User: The target is large ribosomal subunit protein mL49 from Mucoromycotina: MLRSIISSGLIKRSFSSAKEPAYVVARTSNQSLPVYSEIKNGGTQQLTIIRRIQGDAEALKTEMAALFPDAPKNHIKVNPTNNHIIIKGLYVNELKQWLANKGF

The starting binder is this nanobody: QVQLQESGGGLVQAGGSLRLSCAASEHIFNNYNMGWFRQAPGKEREFVAAIFPRIDVTYYADSVKGRFTISRDNAKRTQYLQMSSLKPEDTAVYYCAALRDISYERFMENPDYWGQGTQVTVSS

Co-folded model of the target and the binder:
Amino acid sequence: MLRSIISSGLIKRSFSSAKEPAYVVARTSNQSLPVYSEIKNGGTQQLTIIRRIQGDAEALKTEMAALFPDAPKNHIKVNPTNNHIIIKGLYVNELKQWLANKGF
Amino acid sequence: QVQLQESGGGLVQAGGSLRLSCAASEHIFNNYNMGWFRQAPGKEREFVAAIFPRIDVTYYADSVKGRFTISRDNAKRTQYLQMSSLKPEDTAVYYCAALRDISYERFMENPDYWGQGTQVTVSS
């Protein structure tokens, strides 16, 4: 297989060796992306939760940080017990679309 | 001081085409989500289309889907609204808008920046 390649109409990026992805976000049985809102403290604490992350959730967090360039460092957290990502604010639909566009 | 500048408005016959441009400062173009609203006389301002580059999403209002196409030219720091199959109800002042945050709801409610608007008039 040639690596030379292959322009936008012809090909994908150059070949990598067969590397597994760092993470996968697995859809639910209803084929929905597992992104949920959580609202606490009478509405003053608003969170977005990403579940069903297989693999390196810290890698996903790092990619997501680029979506929020002005946010404080603790704006996105990985819960190491359940491998969920927690984001401050309500971004359910936006993150579902972003994950879908990444191929999940 | 001017962060967004619209151009390309004018008078066009129904069924015709027109391309609007929104030139943006380098900071806005590279770091903000951008889109278009319009306001007809006596009506509330309504959303038309937007590109949110950081999440790689493009949005269209139902009333313009299939007729309008939004796009970007990075070299010119310009966002375009290609309007086709124009109808008299598309007559409005068209405004470019920008928002730093990725929230669609915040874009709809209160963008950070507005252009001054460009008039589009579609005659029957």
């Amino acid at each position: 297989m040639l690596r030379s390649i292959i322009s936008s109409g012809l090909i994908k990026r150059s070949f990598s060796s067969a590397k597994e992805p760092a993470y996968v976000v697995a859809r639910t049985s209803n084929q929905s992306l597992p992104v949920y809102s959580e609202i606490k403290n009478g509405g003053t604490q608003q969170l977005t939760i990403i579940r069903r992350i297989q693999g390196d959730a810290e890698a996903l967090k790092t990619e997501m940080a680029a979506l929020f360039p002005d946010a404080p460092k603790n704006h996105i957290k990985v819960n190491p017990t359940n491998n969920h990502i927690i984001i401050k604010g309500l971004y359910v639909n936006e993150l579902k679309q972003w994950l879908a566009n990444k191929g999940f | 001081q001017v962060q967004l500048q619209e151009s390309g408005g004018g008078l066009v016959q129904a069924g015709g085409s027109l391309r609007l441009s929104c030139a943006a400062s380098e900071h806005i173009f590279n770091n903000y989500n951008m889109g278009w609203f319009r306001q007809a006389p006596g009506k509330e301002r309504e959303f038309v289309a937007a590109i949110f580059p950081r999440i790689d999403v493009t949005y269209y209002a139902d009333s313009v889907k299939g007729r309008f196409t939004i796009s970007r030219d990075n070299a010119k720091r310009t966002q375009y609204l290609q309007m086709s199959s124009l109808k008299p109800e598309d007559t409005a002042v068209y405004y470019c808008a920008a928002l730093r945050d990725i929230s669609y709801e915040r874009f709809m409610e209160n963008p950070d920046y507005w252009g001054q608007g460009t008039q589009v008039t579609v005659s029957s």

How does it sit?

Reply: All structures and outcomes here are computed predictions, with nothing measured in an assay. Numbering runs sequentially along each chain.

In the binder's CDR2, R54 hydrogen-bonds to the target's L67 backbone, I55 rests against target L67, E94 and W98, and D56 and V57 meet target N101 and Q97. In CDR3, R100 forms a salt bridge with target D70, while D101, I102 and S103 gather around target Y91.

User: What do L99H, Y104F and E109R do in CDR3?

Reply: Only Y104 has a steady contact beforehand, a backbone hydrogen bond to target E94. Predicted binding is stronger, making this variant the running best. F104 keeps that bond, and binder R106 gains one to target Y91. The loop may settle differently, but no single replacement can be credited.

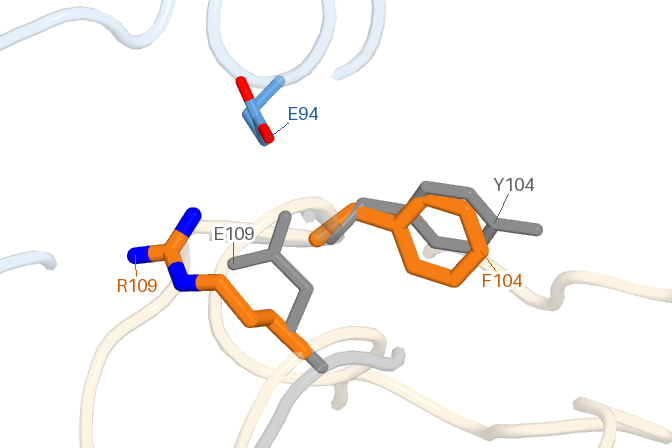
Y104F and E109R with target E94, showing old side chains in gray, new ones in orange and target residues in blue. Dashes in these pictures mark polar contacts in a single prediction; the text follows the consensus of the predictions, so the two can differ.

User: What about I55F with Y59R?

Reply: I55 lies against target L67, E94 and W98, and Y59 grazes target E94 and Q97. Predicted affinity decreases sharply, and no reliable pose emerges. Perhaps the ring is too bulky for I55's niche, though R59 could also be responsible.

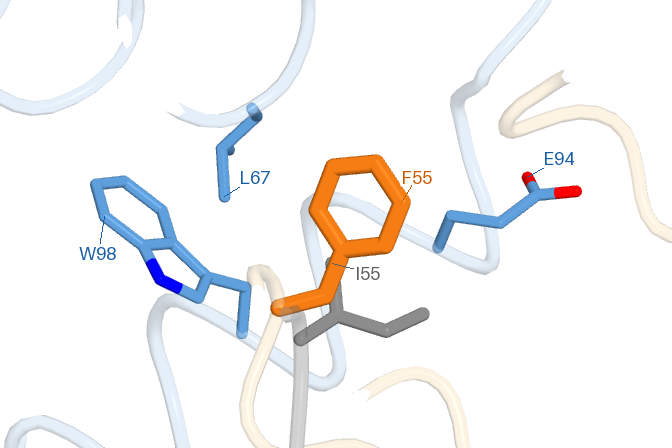
I55F with target L67, E94 and W98.

User: And D101E with S103G?

Reply: D101 hydrogen-bonds to target Y91, which S103 leans on. The variant is a much poorer predicted binder. E101 keeps the bond, but G103 hardly reaches the target and CDR2's contacts shift. A longer acid or a looser backbone may displace the binder.

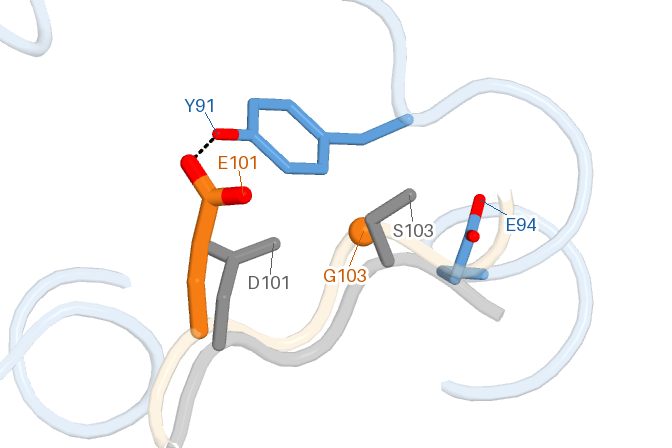
D101E and S103G with target Y91 and E94.

User: Suppose D101K, I102L and F104A come together.

Reply: The original residues bond to target Y91, nestle against target L67, F68 and Y91, and bond to target E94, respectively. The combination is predicted to destabilize the complex greatly. With no dependable pose, the charge reversal and altered shapes cannot be separated.

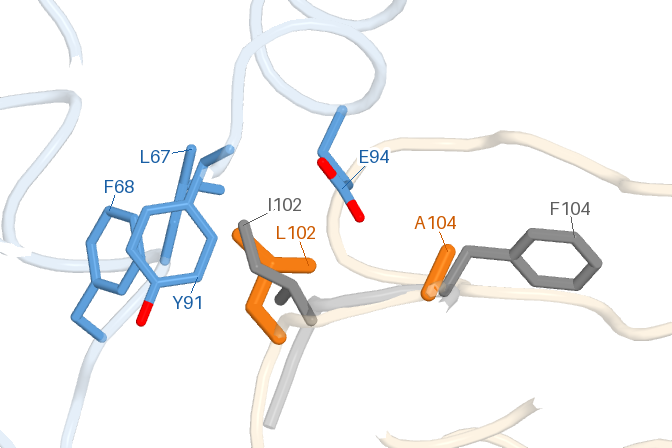
I102L and F104A with target L67, F68, Y91 and E94.

User: How do V57A and I102Q fare?

Reply: V57 touches target Q97, and I102 sits against target L67, F68 and Y91. Predicted binding is far weaker. Both keep their partners, and Q102 hydrogen-bonds to the target's L67 backbone while R54 loses its own bond there. A polar amide probably suits this greasy patch poorly.

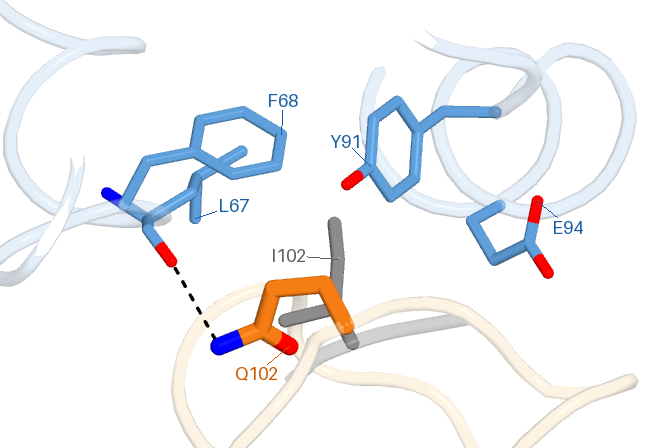
I102Q with target L67, F68, Y91 and E94.

User: What if E105R and R106E swap charges?

Reply: E105 brushes target E94, and R106 hydrogen-bonds to target Y91. Predicted affinity increases, and this becomes the running best. R105 only skims target L90 and E94, and E106 has no steady partner. Positive charge near acidic E94 may help, but the contacts explain little.

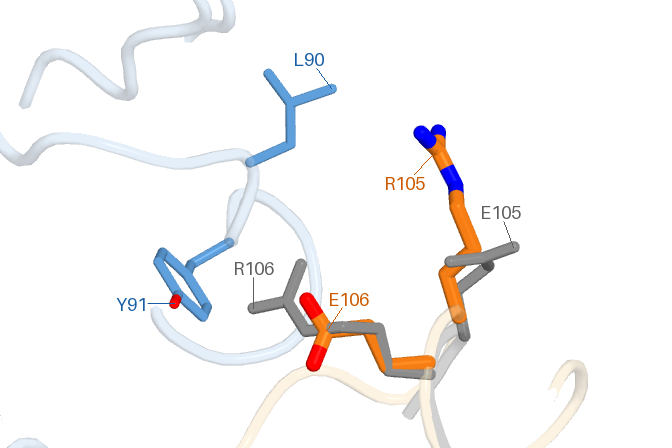
E105R and R106E with target L90 and Y91.

User: What happens with I55L, D56F and D101G?

Reply: I55 contacts target L67, E94 and W98, D56 makes a backbone hydrogen bond with target N101, and D101 holds target Y91. Predicted binding weakens greatly. L55 loses target L67, F56 merely rests on target N101, and G101 lets go, so several losses probably add up.

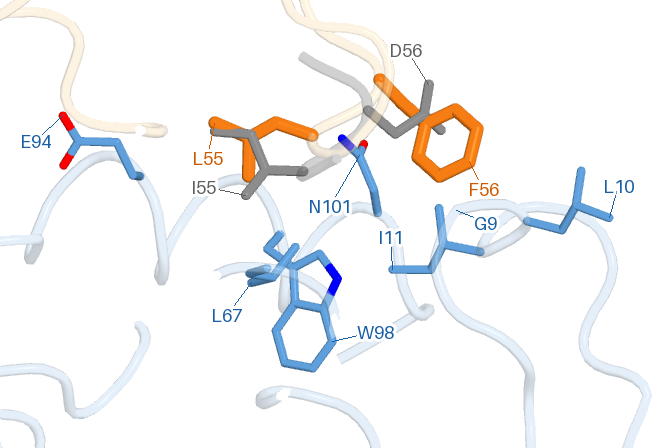
I55L and D56F with target G9, L10, I11, L67, E94, W98 and N101.

User: And Y59F with D101S?

Reply: Y59 grazes target E94, while D101 bonds to and presses against target Y91. This is a far poorer predicted binder. F59 stays peripheral, S101 scarcely reaches Y91, and R54 loses its bond to target L67. Serine may be too short to replace the carboxylate.

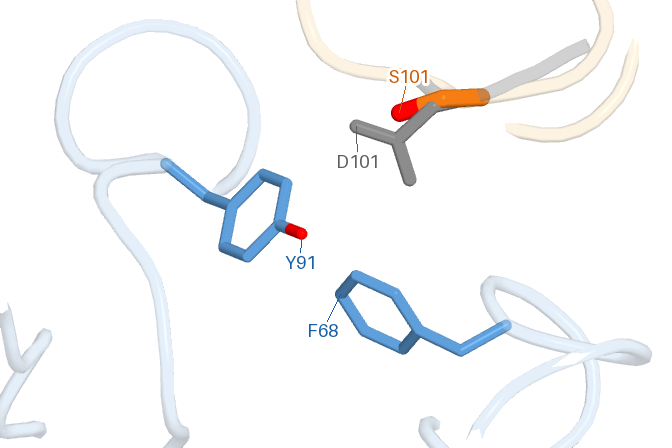
D101S with target F68 and Y91.

User: What comes of D56F with I102K?

Reply: D56 bonds to target N101, and I102 lies against target L67, F68 and Y91. The pair is predicted to destabilize the complex severely, leaving no trustworthy pose. Burying lysine's charge among hydrophobic residues is a plausible cost.

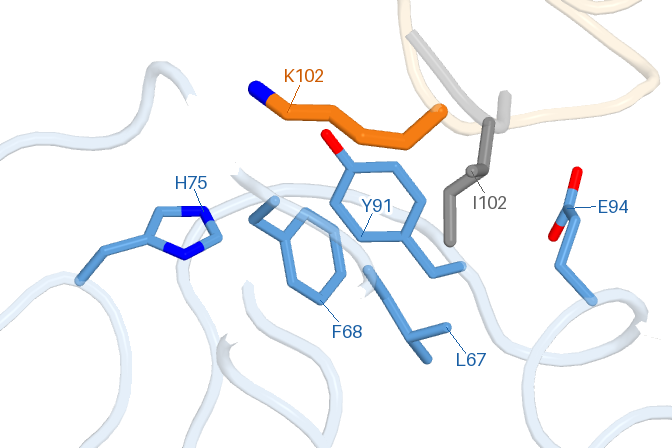
I102K, laid onto the earlier design's pose, with target L67, F68, H75, Y91 and E94.

User: How about V57T with H99G?

Reply: V57 rests on target Q97, and H99 has no steady partner. Predicted affinity falls steeply. T57 keeps its contact, yet D101 releases target Y91 and R54 loses its bond to target L67. Glycine may loosen the base of CDR3.

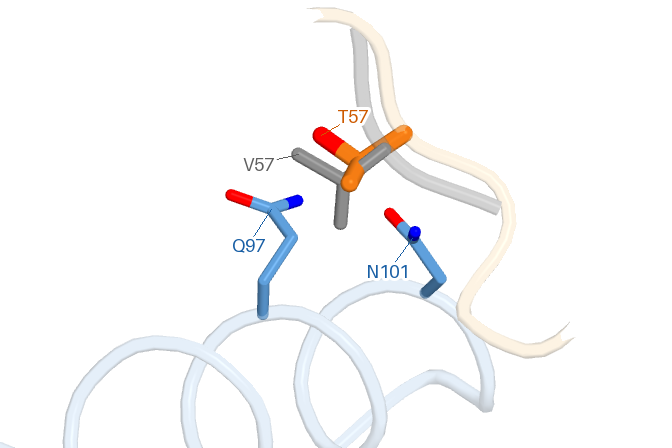
V57T with target Q97 and N101.

User: What do D56V and Y59F do?

Reply: D56 has its backbone bond to target N101, and Y59 brushes target E94. Predicted binding is much weaker. V56 retains the bond, F59 grazes target Q97, and D101 no longer presses on target Y91. These small shifts hardly explain the loss.

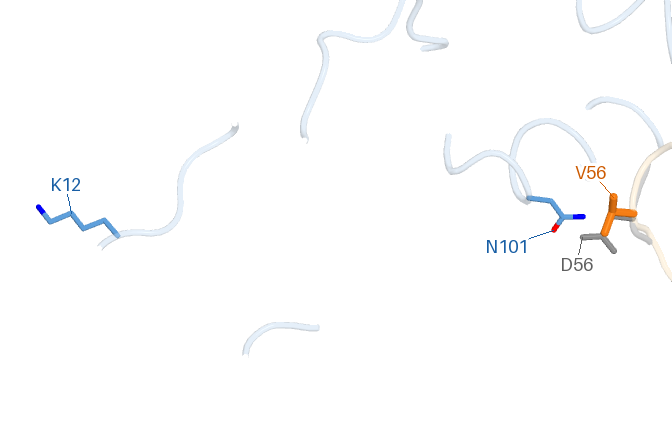
D56V with target K12 and N101.

User: And V57T, H99I and D101T together?

Reply: V57 meets target Q97, H99 has no steady contact, and D101 grips target Y91. The result is a much poorer predicted binder. T57 stays put, but neither I99 nor T101 engages the target, and losing the Y91 bond likely contributes.

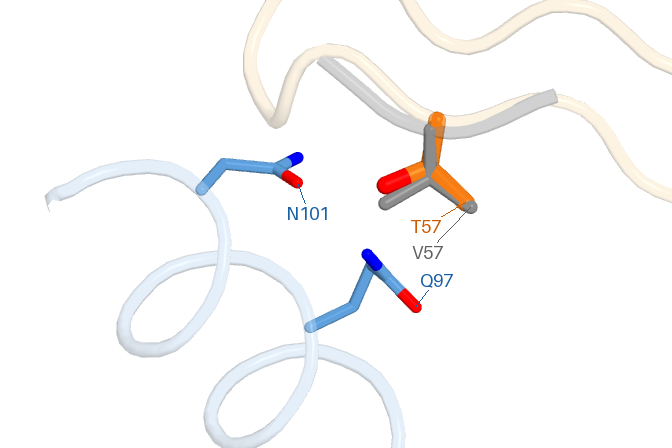
V57T with target Q97 and N101.

User: What about D101G with F104L?

Reply: D101 bonds to target Y91, and F104's backbone to target E94. Predicted affinity decreases greatly. L104 preserves its bond, but G101 has no side chain to offer Y91, and R54's bond to target L67 disappears. The missing aspartate is the likelier cause.

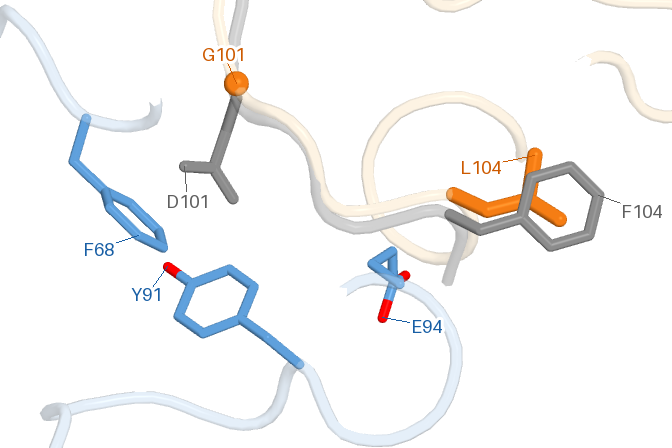
D101G and F104L with target F68, Y91 and E94.

User: Suppose V57Y and I102Y add two rings.

Reply: V57 contacts target Q97, and I102 contacts target L67, F68 and Y91. The variant is predicted to destabilize the complex strongly and has no convincing pose. Either tyrosine might crowd a site fitted to a smaller, branched residue.

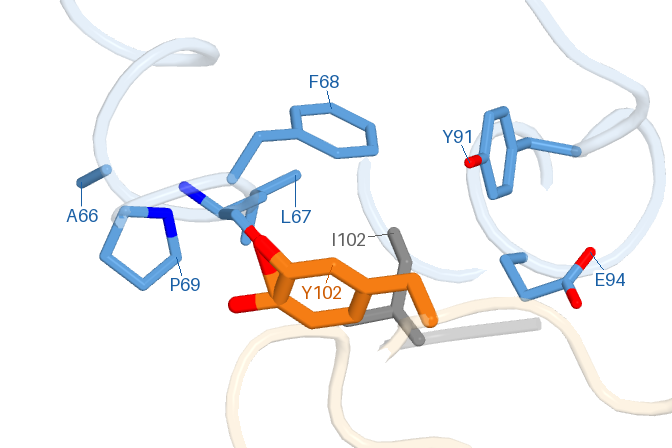
I102Y with target A66, L67, F68, P69, Y91 and E94.

User: How does V57T pair with F104L?

Reply: V57 leans on target Q97, and F104's backbone bonds to target E94. Predicted binding is weaker, although both contacts survive. The loss is smaller than when either accompanies H99G or D101G, suggesting those glycines carry costs of their own.

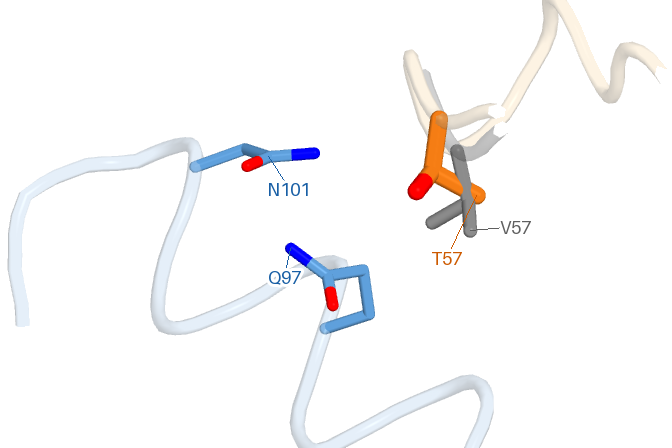
V57T with target Q97 and N101.

User: What of R54A with R100V?

Reply: R54 bonds to the target's L67 backbone and lies along target P69, while R100 pairs with target D70. Predicted affinity drops sharply. A54 only skims target L67 and W98, and V100 touches target P69 and D70 without a salt bridge. Both arginines' reach and charge probably matter.

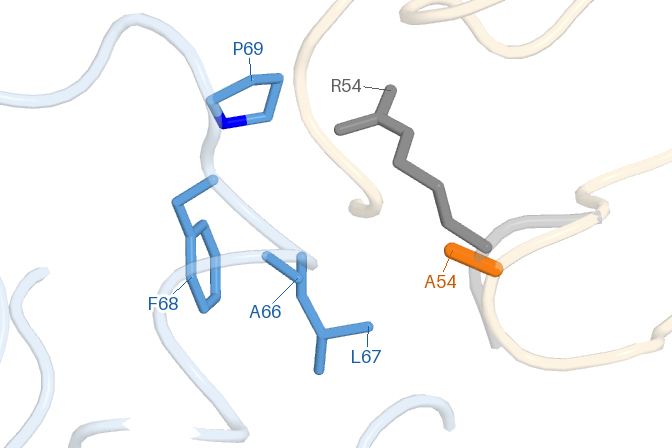
R54A with target A66, L67, F68 and P69.

User: And D101W with I102M?

Reply: D101 holds target Y91, and I102 meets target L67, F68 and Y91. This variant is a far poorer predicted binder. W101 leaves Y91 to spread from target F68 to H75, M102 reaches further, and both R54's bond and I55's contact with target L67 vanish. The added contacts apparently cannot repay the disturbed fit.

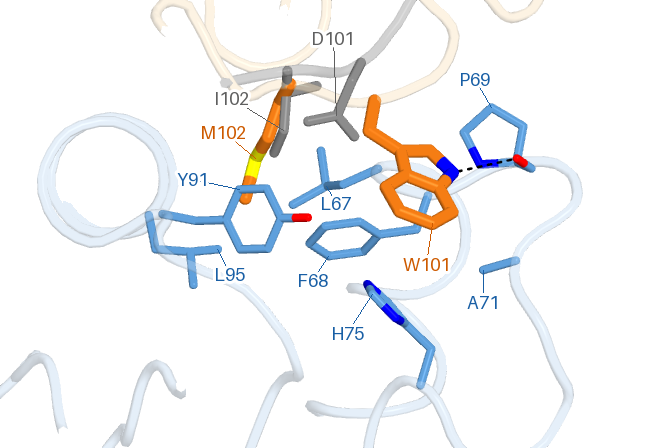
D101W and I102M with target L67, F68, P69, A71, H75, Y91 and L95.

User: What do M34I and Y59D do?

Reply: M34, in CDR1, has no steady target contact, and Y59 grazes target E94. The pair is predicted to stabilize the complex and becomes the running best. Neither new residue holds the target, but F104 now lies against target N93, E94 and Q97, while I102 leaves target L67. The benefit may come indirectly, through repositioned loops.

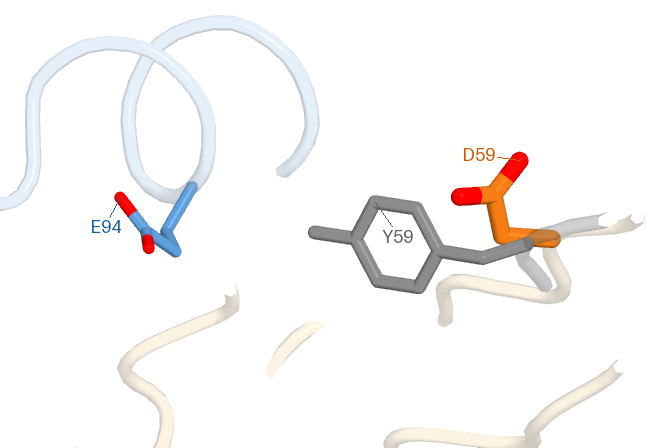
Y59D with target E94.

User: Which design is best overall?

Reply: That one, carrying M34I, Y59D, L99H, Y104F, E105R, R106E and E109R. It has a confident modelled interface and far stronger predicted binding than the start.

Its sequence is: QVQLQESGGGLVQAGGSLRLSCAASEHIFNNYNIGWFRQAPGKEREFVAAIFPRIDVTDYADSVKGRFTISRDNAKRTQYLQMSSLKPEDTAVYYCAAHRDISFREFMRNPDYWGQGTQVTVSS

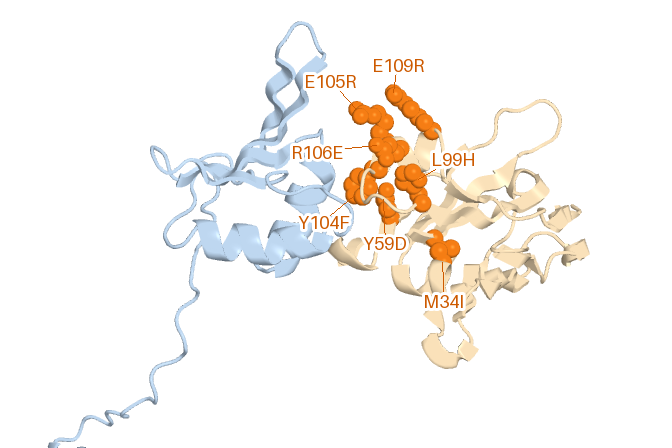
The whole final complex, with the target pale blue, the binder pale orange and side chains that differ from the start as orange spheres.

User: What does this target want from a binder?

Reply: Replacements always come in groups, so single-position lessons are inferences. The predictions favor arginines at binder positions 54 and 100, for the target's L67 backbone and D70, and a short acid at 101 for target Y91. They favor isoleucine at 55, against target L67, E94 and W98, and at 102, against target F68 and Y91. Binder D56 and V57 are best kept beside target N101 and Q97, with a phenyl ring at 104 along the helix bearing target N93, E94 and Q97.

They disfavor rings at binder positions 55 to 57, polar or oversized residues at 102, glycine in CDR3, and any tested substitute for D101. The predicted gains come from changes around this core that preserve its polar anchors, particularly R54's bond to target L67.